Scientist: Our target is a bacterial methylated-DNA--protein-cysteine methyltransferase, with this sequence: MKPTTHRVKATVLSPLGPLLLAATPSGLSGVWFMDQRHLPAEREVQDWTPVRDNAILNTAADQLTAFFAHRLNRFDLPLDLSAGTAFQSSVWRALLDIPFGQTRSYGELARAIGKPAAVRAVGAAIGRNPLGIVVPCHRVIGAQGALTGYAGGLDRKAALLRLEGALIDKAHQSQGQTTSTGHPAAQPLPAH

The starting nanobody is: QVQLQESGGGLVQPGGSLRLSCAASGRIDSDYVLSWFRQAPGKEREFVATAWWSSDDTFYADSVQGRFTVSRDNAKNTVYLQMNSLKPEDTAVYYCAIARILSYLGSDVYWGQGTQVTVSS

Numbering each chain sequentially, how does it sit?

Colleague: Its CDR3 runs along the target's A10–V12 strand and adjoining L13, pairing backbones. CDR1, CDR2 and framework residues cover the target's L13–P18 loop. All structures and affinity effects here are computed estimates, untested by experiment.

Scientist: What do T50I in CDR2 and Y104F in CDR3 do?

Colleague: They are expected to reduce affinity. Without its hydroxyl, binder residue 104 loses a hydrogen bond to target N58, along with packing on R52. Binder residue 50 moves from target L16 and G17 to L13 and P15. Either substitution could be responsible.

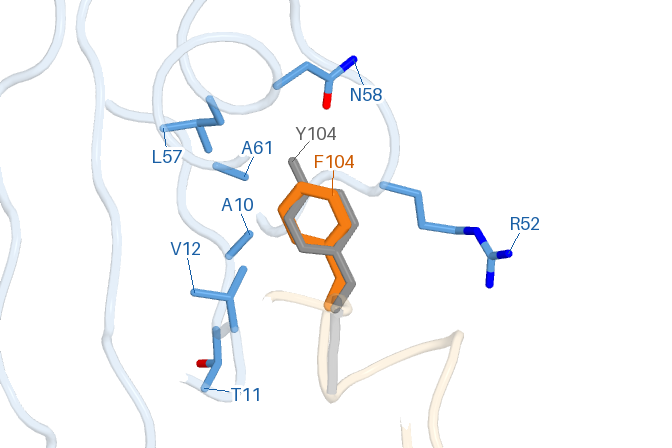
Y104F near target R52 and N58, with the old side chain gray, the new orange and target residues blue. Throughout, dashed lines are the polar contacts of just the one model drawn; only those that persist from model to model count as bonds in the text.

Scientist: How about V33R in CDR1 with L105A in CDR3?

Colleague: Affinity is expected to fall sharply, and no reliable pose emerges. Arginine may be too long and polar for binder V33's place against target L13–P15, while alanine offers less to pack against target T11.

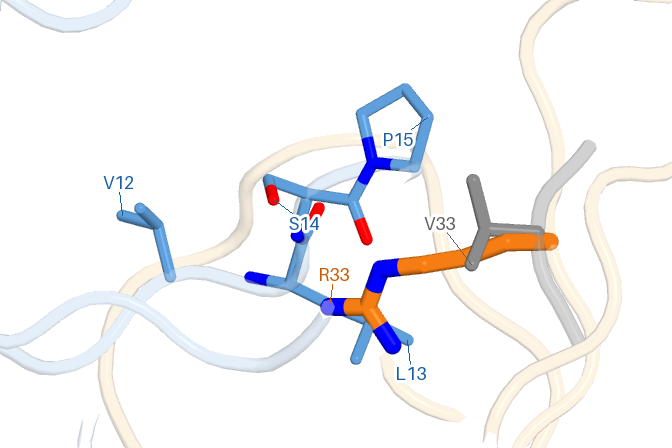
V33R overlaid on the earlier pose, beside target V12–P15.

Scientist: And V33F with I101G in CDR3?

Colleague: This pair is expected to enhance affinity and becomes the best design so far. Binder F33 covers target L13–P15 as valine does, with a broader hydrophobic face. Glycine gives up isoleucine's packing on target P15, perhaps making room for the ring. Binder D31 also gains a salt bridge to target R71, though D57 loses one to R162.

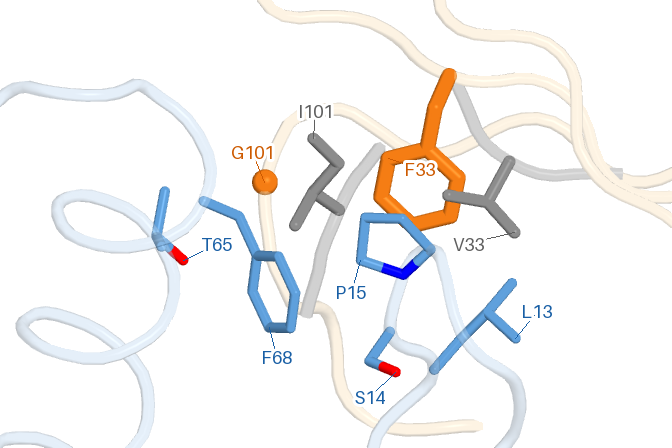
V33F and I101G around target L13–P15 and T65.

Scientist: Building on that, what about G101D and V109A in CDR3?

Colleague: A large reduction in affinity is expected. Aspartate presses against target T65, which glycine only grazes, possibly burying an unpaired charge. Alanine nearly lets go of target L13, and the salt bridge to R71 disappears.

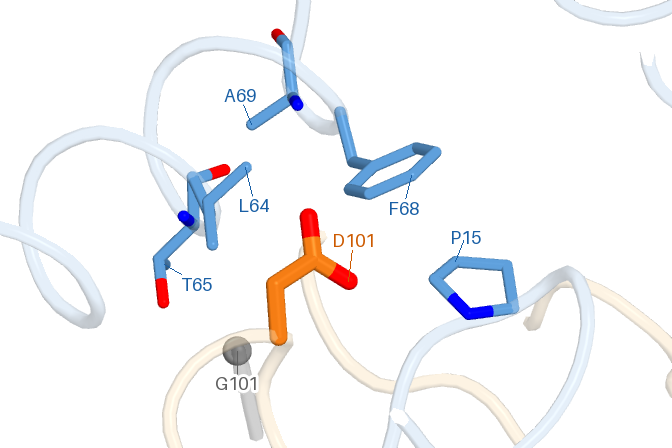
G101D beside target T65 and F68.

Scientist: Suppose we combine S35K in CDR1 with T50R, L102M and L105P?

Colleague: That is expected to reduce affinity greatly, leaving no dependable pose. Long, charged side chains replace small ones near target L13–P15, and methionine replaces leucine against the T65 helix. Proline lacks a backbone NH, which could disrupt pairing with target T11. The effects can't be separated.

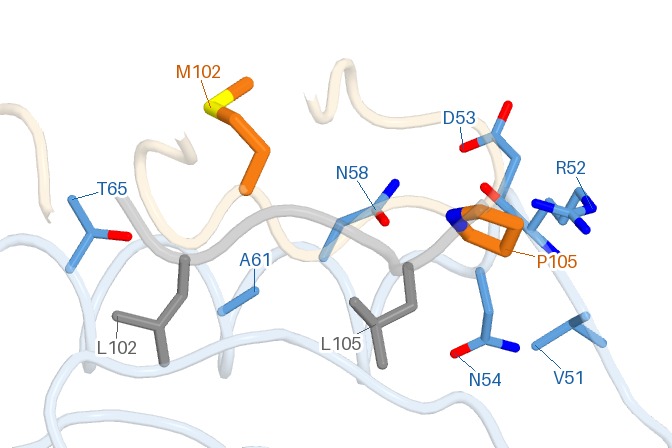
L102M and L105P overlaid on the earlier pose, with target R52, N58 and T65.

Scientist: What about L102G and L105I in CDR3?

Colleague: They are expected to enhance affinity, and both carry forward. Binder residue 102 trades leucine's packing on target V12, L64 and F68, among others, for a backbone hydrogen bond with L13. The pose shifts, binder G101 bonds with target T65's backbone, and R100 packs against T65. Binder I105 keeps the T11 pairing. Adjacent glycines may let the loop settle closer, with isoleucine favoring a strand shape.

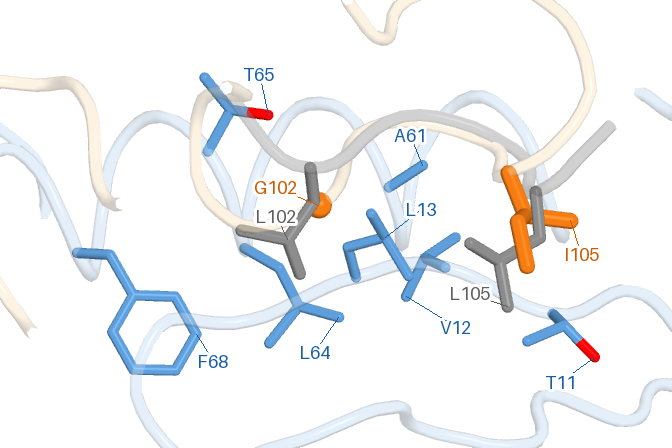
L102G and L105I near target T11–L13 and T65.

Scientist: How does CDR3 take A99L, G101E, S103R and I105F?

Colleague: Expected affinity drops steeply. Binder residue 101 loses its hydrogen bonds to target T65, 102 and 103 lose theirs to L13, and 105 leaves T11 for A10 and R52. Binder L99 reaches T65, but the added bulk seems to displace the loop from the strand.

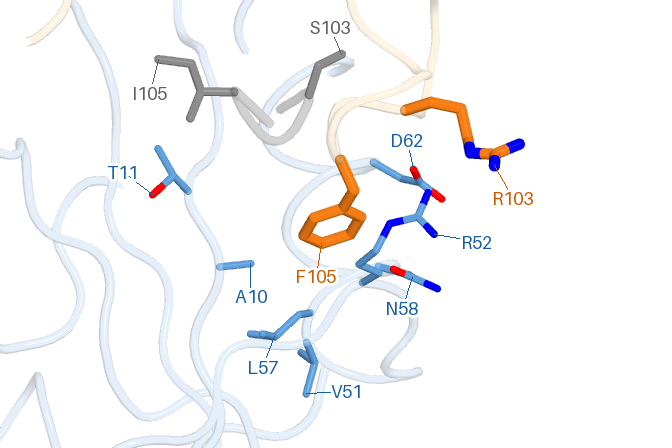
I105F and S103R near target A10, R52 and D62, with the old binder overlaid on the new pose.

Scientist: And W52S and D56G in CDR2, with A99G and V109A in CDR3?

Colleague: Enhanced affinity is expected, making this the best design so far. The contacts don't explain it. Serine abandons tryptophan's packing on target P15, F68 and L163, and binder residue 56 has no lasting contact either way. As before, residue 99 brushes target L13 and 109 packs against it. Smaller side chains may permit the accompanying shift in pose.

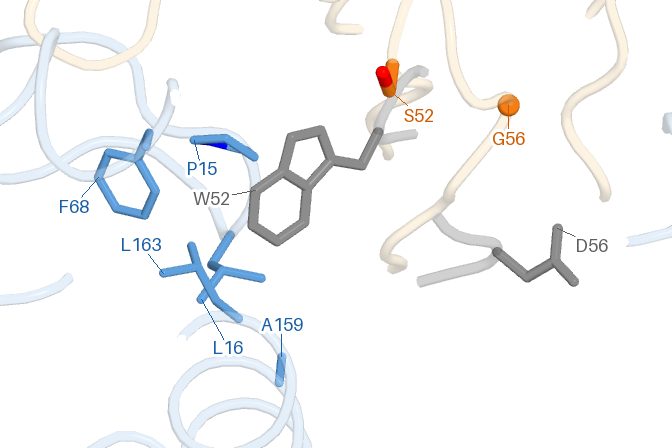
W52S and D56G with target P15, F68 and L163.

Scientist: What happens with F33V and S103P?

Colleague: This round is expected to reduce affinity substantially. Valine loses phenylalanine's contact with target L13, and proline, unable to donate a backbone hydrogen bond, loses serine's pairing with that residue. Binder G101 and G102 also lose backbone pairing, suggesting disruption spreads along CDR3.

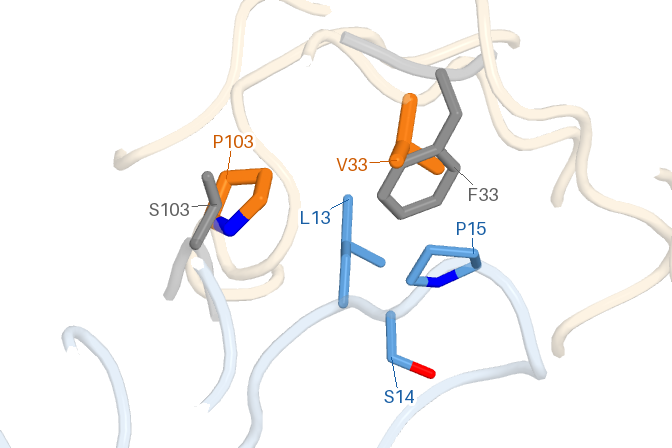
F33V and S103P beside target L13–P15.

Scientist: What about G102P with I105L?

Colleague: Much lower affinity is expected, with no credible pose. Leucine at binder position 105 pairs with target T11 in earlier designs, so proline is the likelier cause. It would stiffen the loop where glycine bonds with target L13.

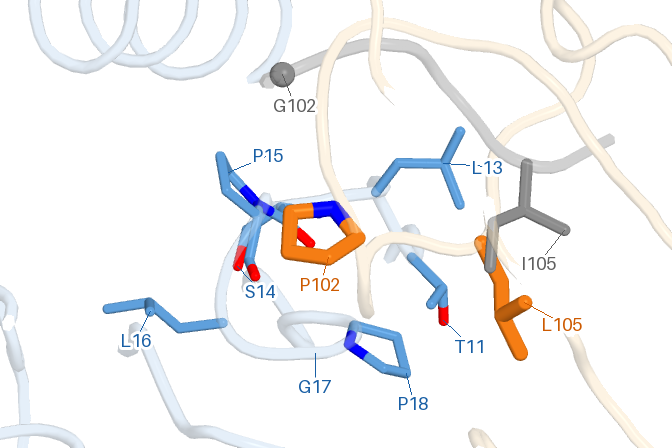
G102P and I105L overlaid on the earlier pose, along target T11 and L13–P18.

Scientist: Then S103E, Y104R, I105H and A109W, all in CDR3?

Colleague: They are expected to reduce affinity considerably. Backbone pairing with target T11 and L13 survives, as does binder residue 109's packing on L13. Arginine still bonds to target N58 but loses tyrosine's packing on A10, V12 and A61, and histidine loses V12 too. Backbone bonds apparently need hydrophobic support.

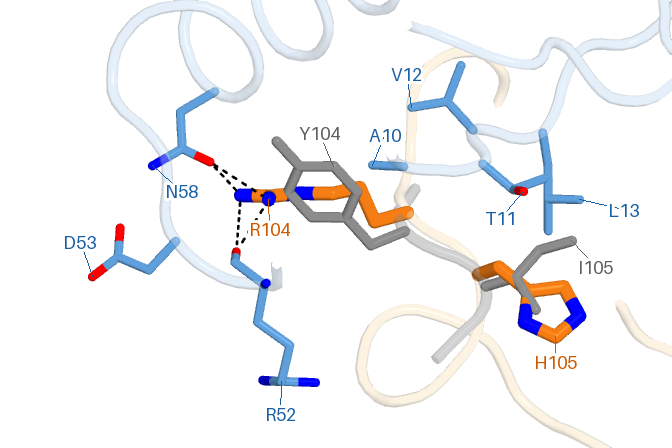
Y104R and I105H near target A10–L13 and N58.

Scientist: And D31E in CDR1 with T50V?

Colleague: Affinity is expected to stay about the same, so neither is kept. The longer glutamate reaches target R71 for a salt bridge. Valine loses threonine's hydrogen bond to target P15's backbone but adds packing on L16. Gains and losses may cancel.

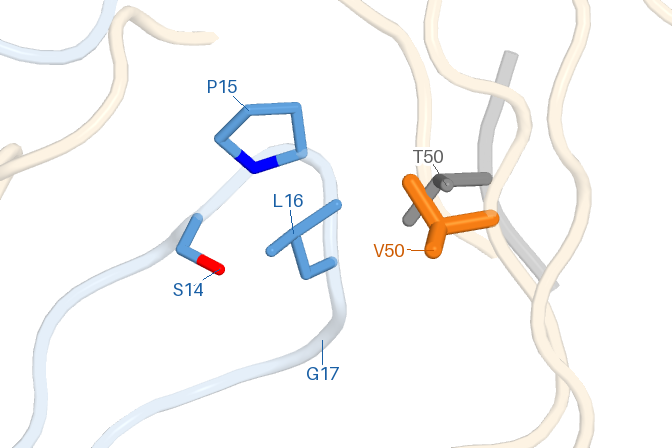
T50V beside target P15 and L16.

Scientist: How do D31F and, in CDR2, F59W fare?

Colleague: The pair is expected to reduce affinity markedly. Binder residue 31 loses its faint contact with target A69 and R71. As the pose shifts, tryptophan keeps target L16 but exchanges phenylalanine's D155 and R156 contacts for G17 and P18, perhaps because the larger ring fits poorly.

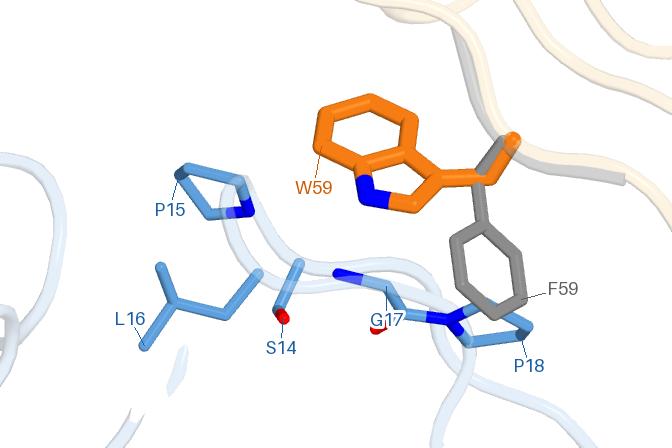
F59W near target L16–P18, with the old binder overlaid on the new pose.

Scientist: What about Y32D and L34M in CDR1, plus S54A and S55G in CDR2?

Colleague: A major loss of affinity is expected. None touches the target consistently, before or after. Yet binder T50 loses its hydrogen bond to target P15, and R100 and G101 lose interactions with T65. Altered support for the loops may be responsible.

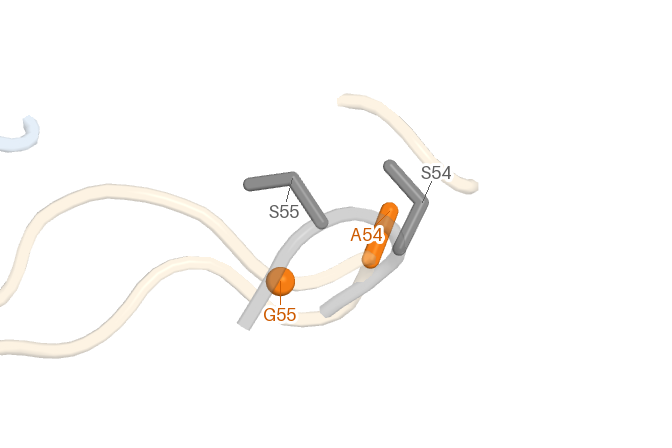
S55G and S54A, with no target residue close enough to show.

Scientist: And S35P with F59W?

Colleague: Here affinity is expected to decline steeply. Tryptophan keeps phenylalanine's contacts and adds a hydrogen bond to target L16's backbone. Binder residue 35 still grazes target L13, but proline may distort its strand: binder T50 and G101 lose hydrogen bonds to target P15 and T65.

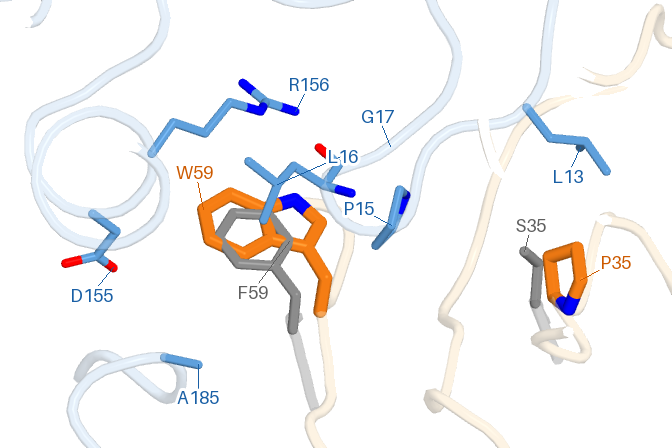
F59W and S35P near target L13, L16 and R156.

Scientist: What of G56D, G101N, G102P and I105L?

Colleague: They are expected to reduce affinity severely, and no trustworthy pose forms. Binder positions 56 and 105 revert to earlier residues, so suspicion falls on replacing the glycines that bond with target T65 and L13.

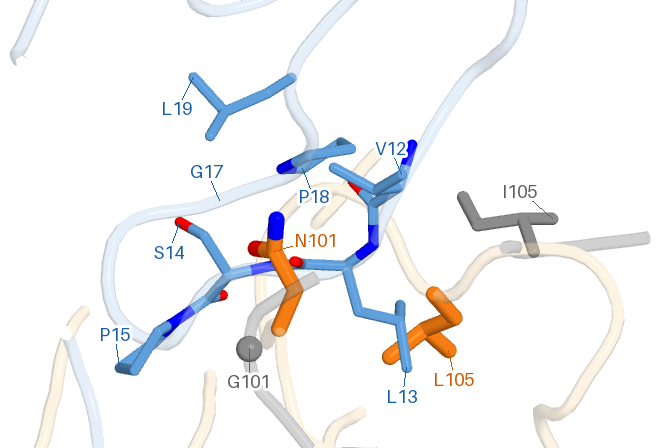
G101N and I105L overlaid on the earlier pose, near target V12–P15.

Scientist: Which design comes out best?

Colleague: The one from round eight, with a confidently modeled interface and far higher expected affinity than the start. It carries V33F, W52S, D56G, A99G, I101G, L102G, L105I and V109A: QVQLQESGGGLVQPGGSLRLSCAASGRIDSDYFLSWFRQAPGKEREFVATASWSSGDTFYADSVQGRFTVSRDNAKNTVYLQMNSLKPEDTAVYYCAIGRGGSYIGSDAYWGQGTQVTVSS

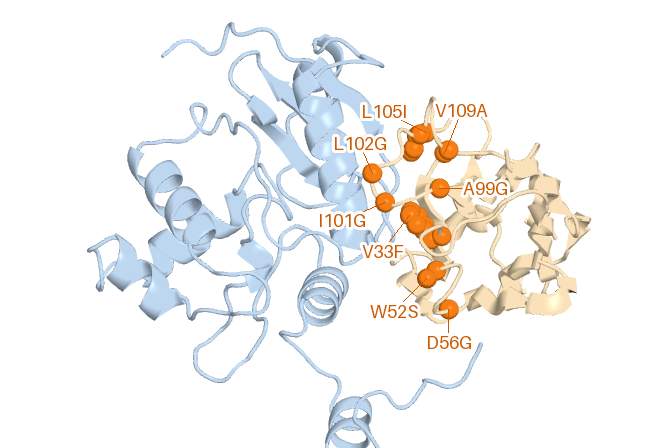
The final complex, with the target pale blue, the binder pale orange and changed side chains as orange spheres.

Scientist: So what does this target want from a binder?

Colleague: The predictions favor close backbone pairing by CDR3: glycines at 101 and 102 against target T65 and L13, serine at 103 against L13, and isoleucine at 105 along T11. Binder Y104 supplies both a ring for target A10, V12 and A61 and a hydroxyl for N58. Binder F33, F37, F47 and F59 give hydrophobic cover to the target's L13–P18 loop, with a compact threonine or valine at 50.

They disfavor proline at binder positions 35, 102, 103 and 105, bulk or charge at 101, arginine at 33 or 50, and tryptophan at 59. Since the substitutions come in groups, these preferences remain inferences.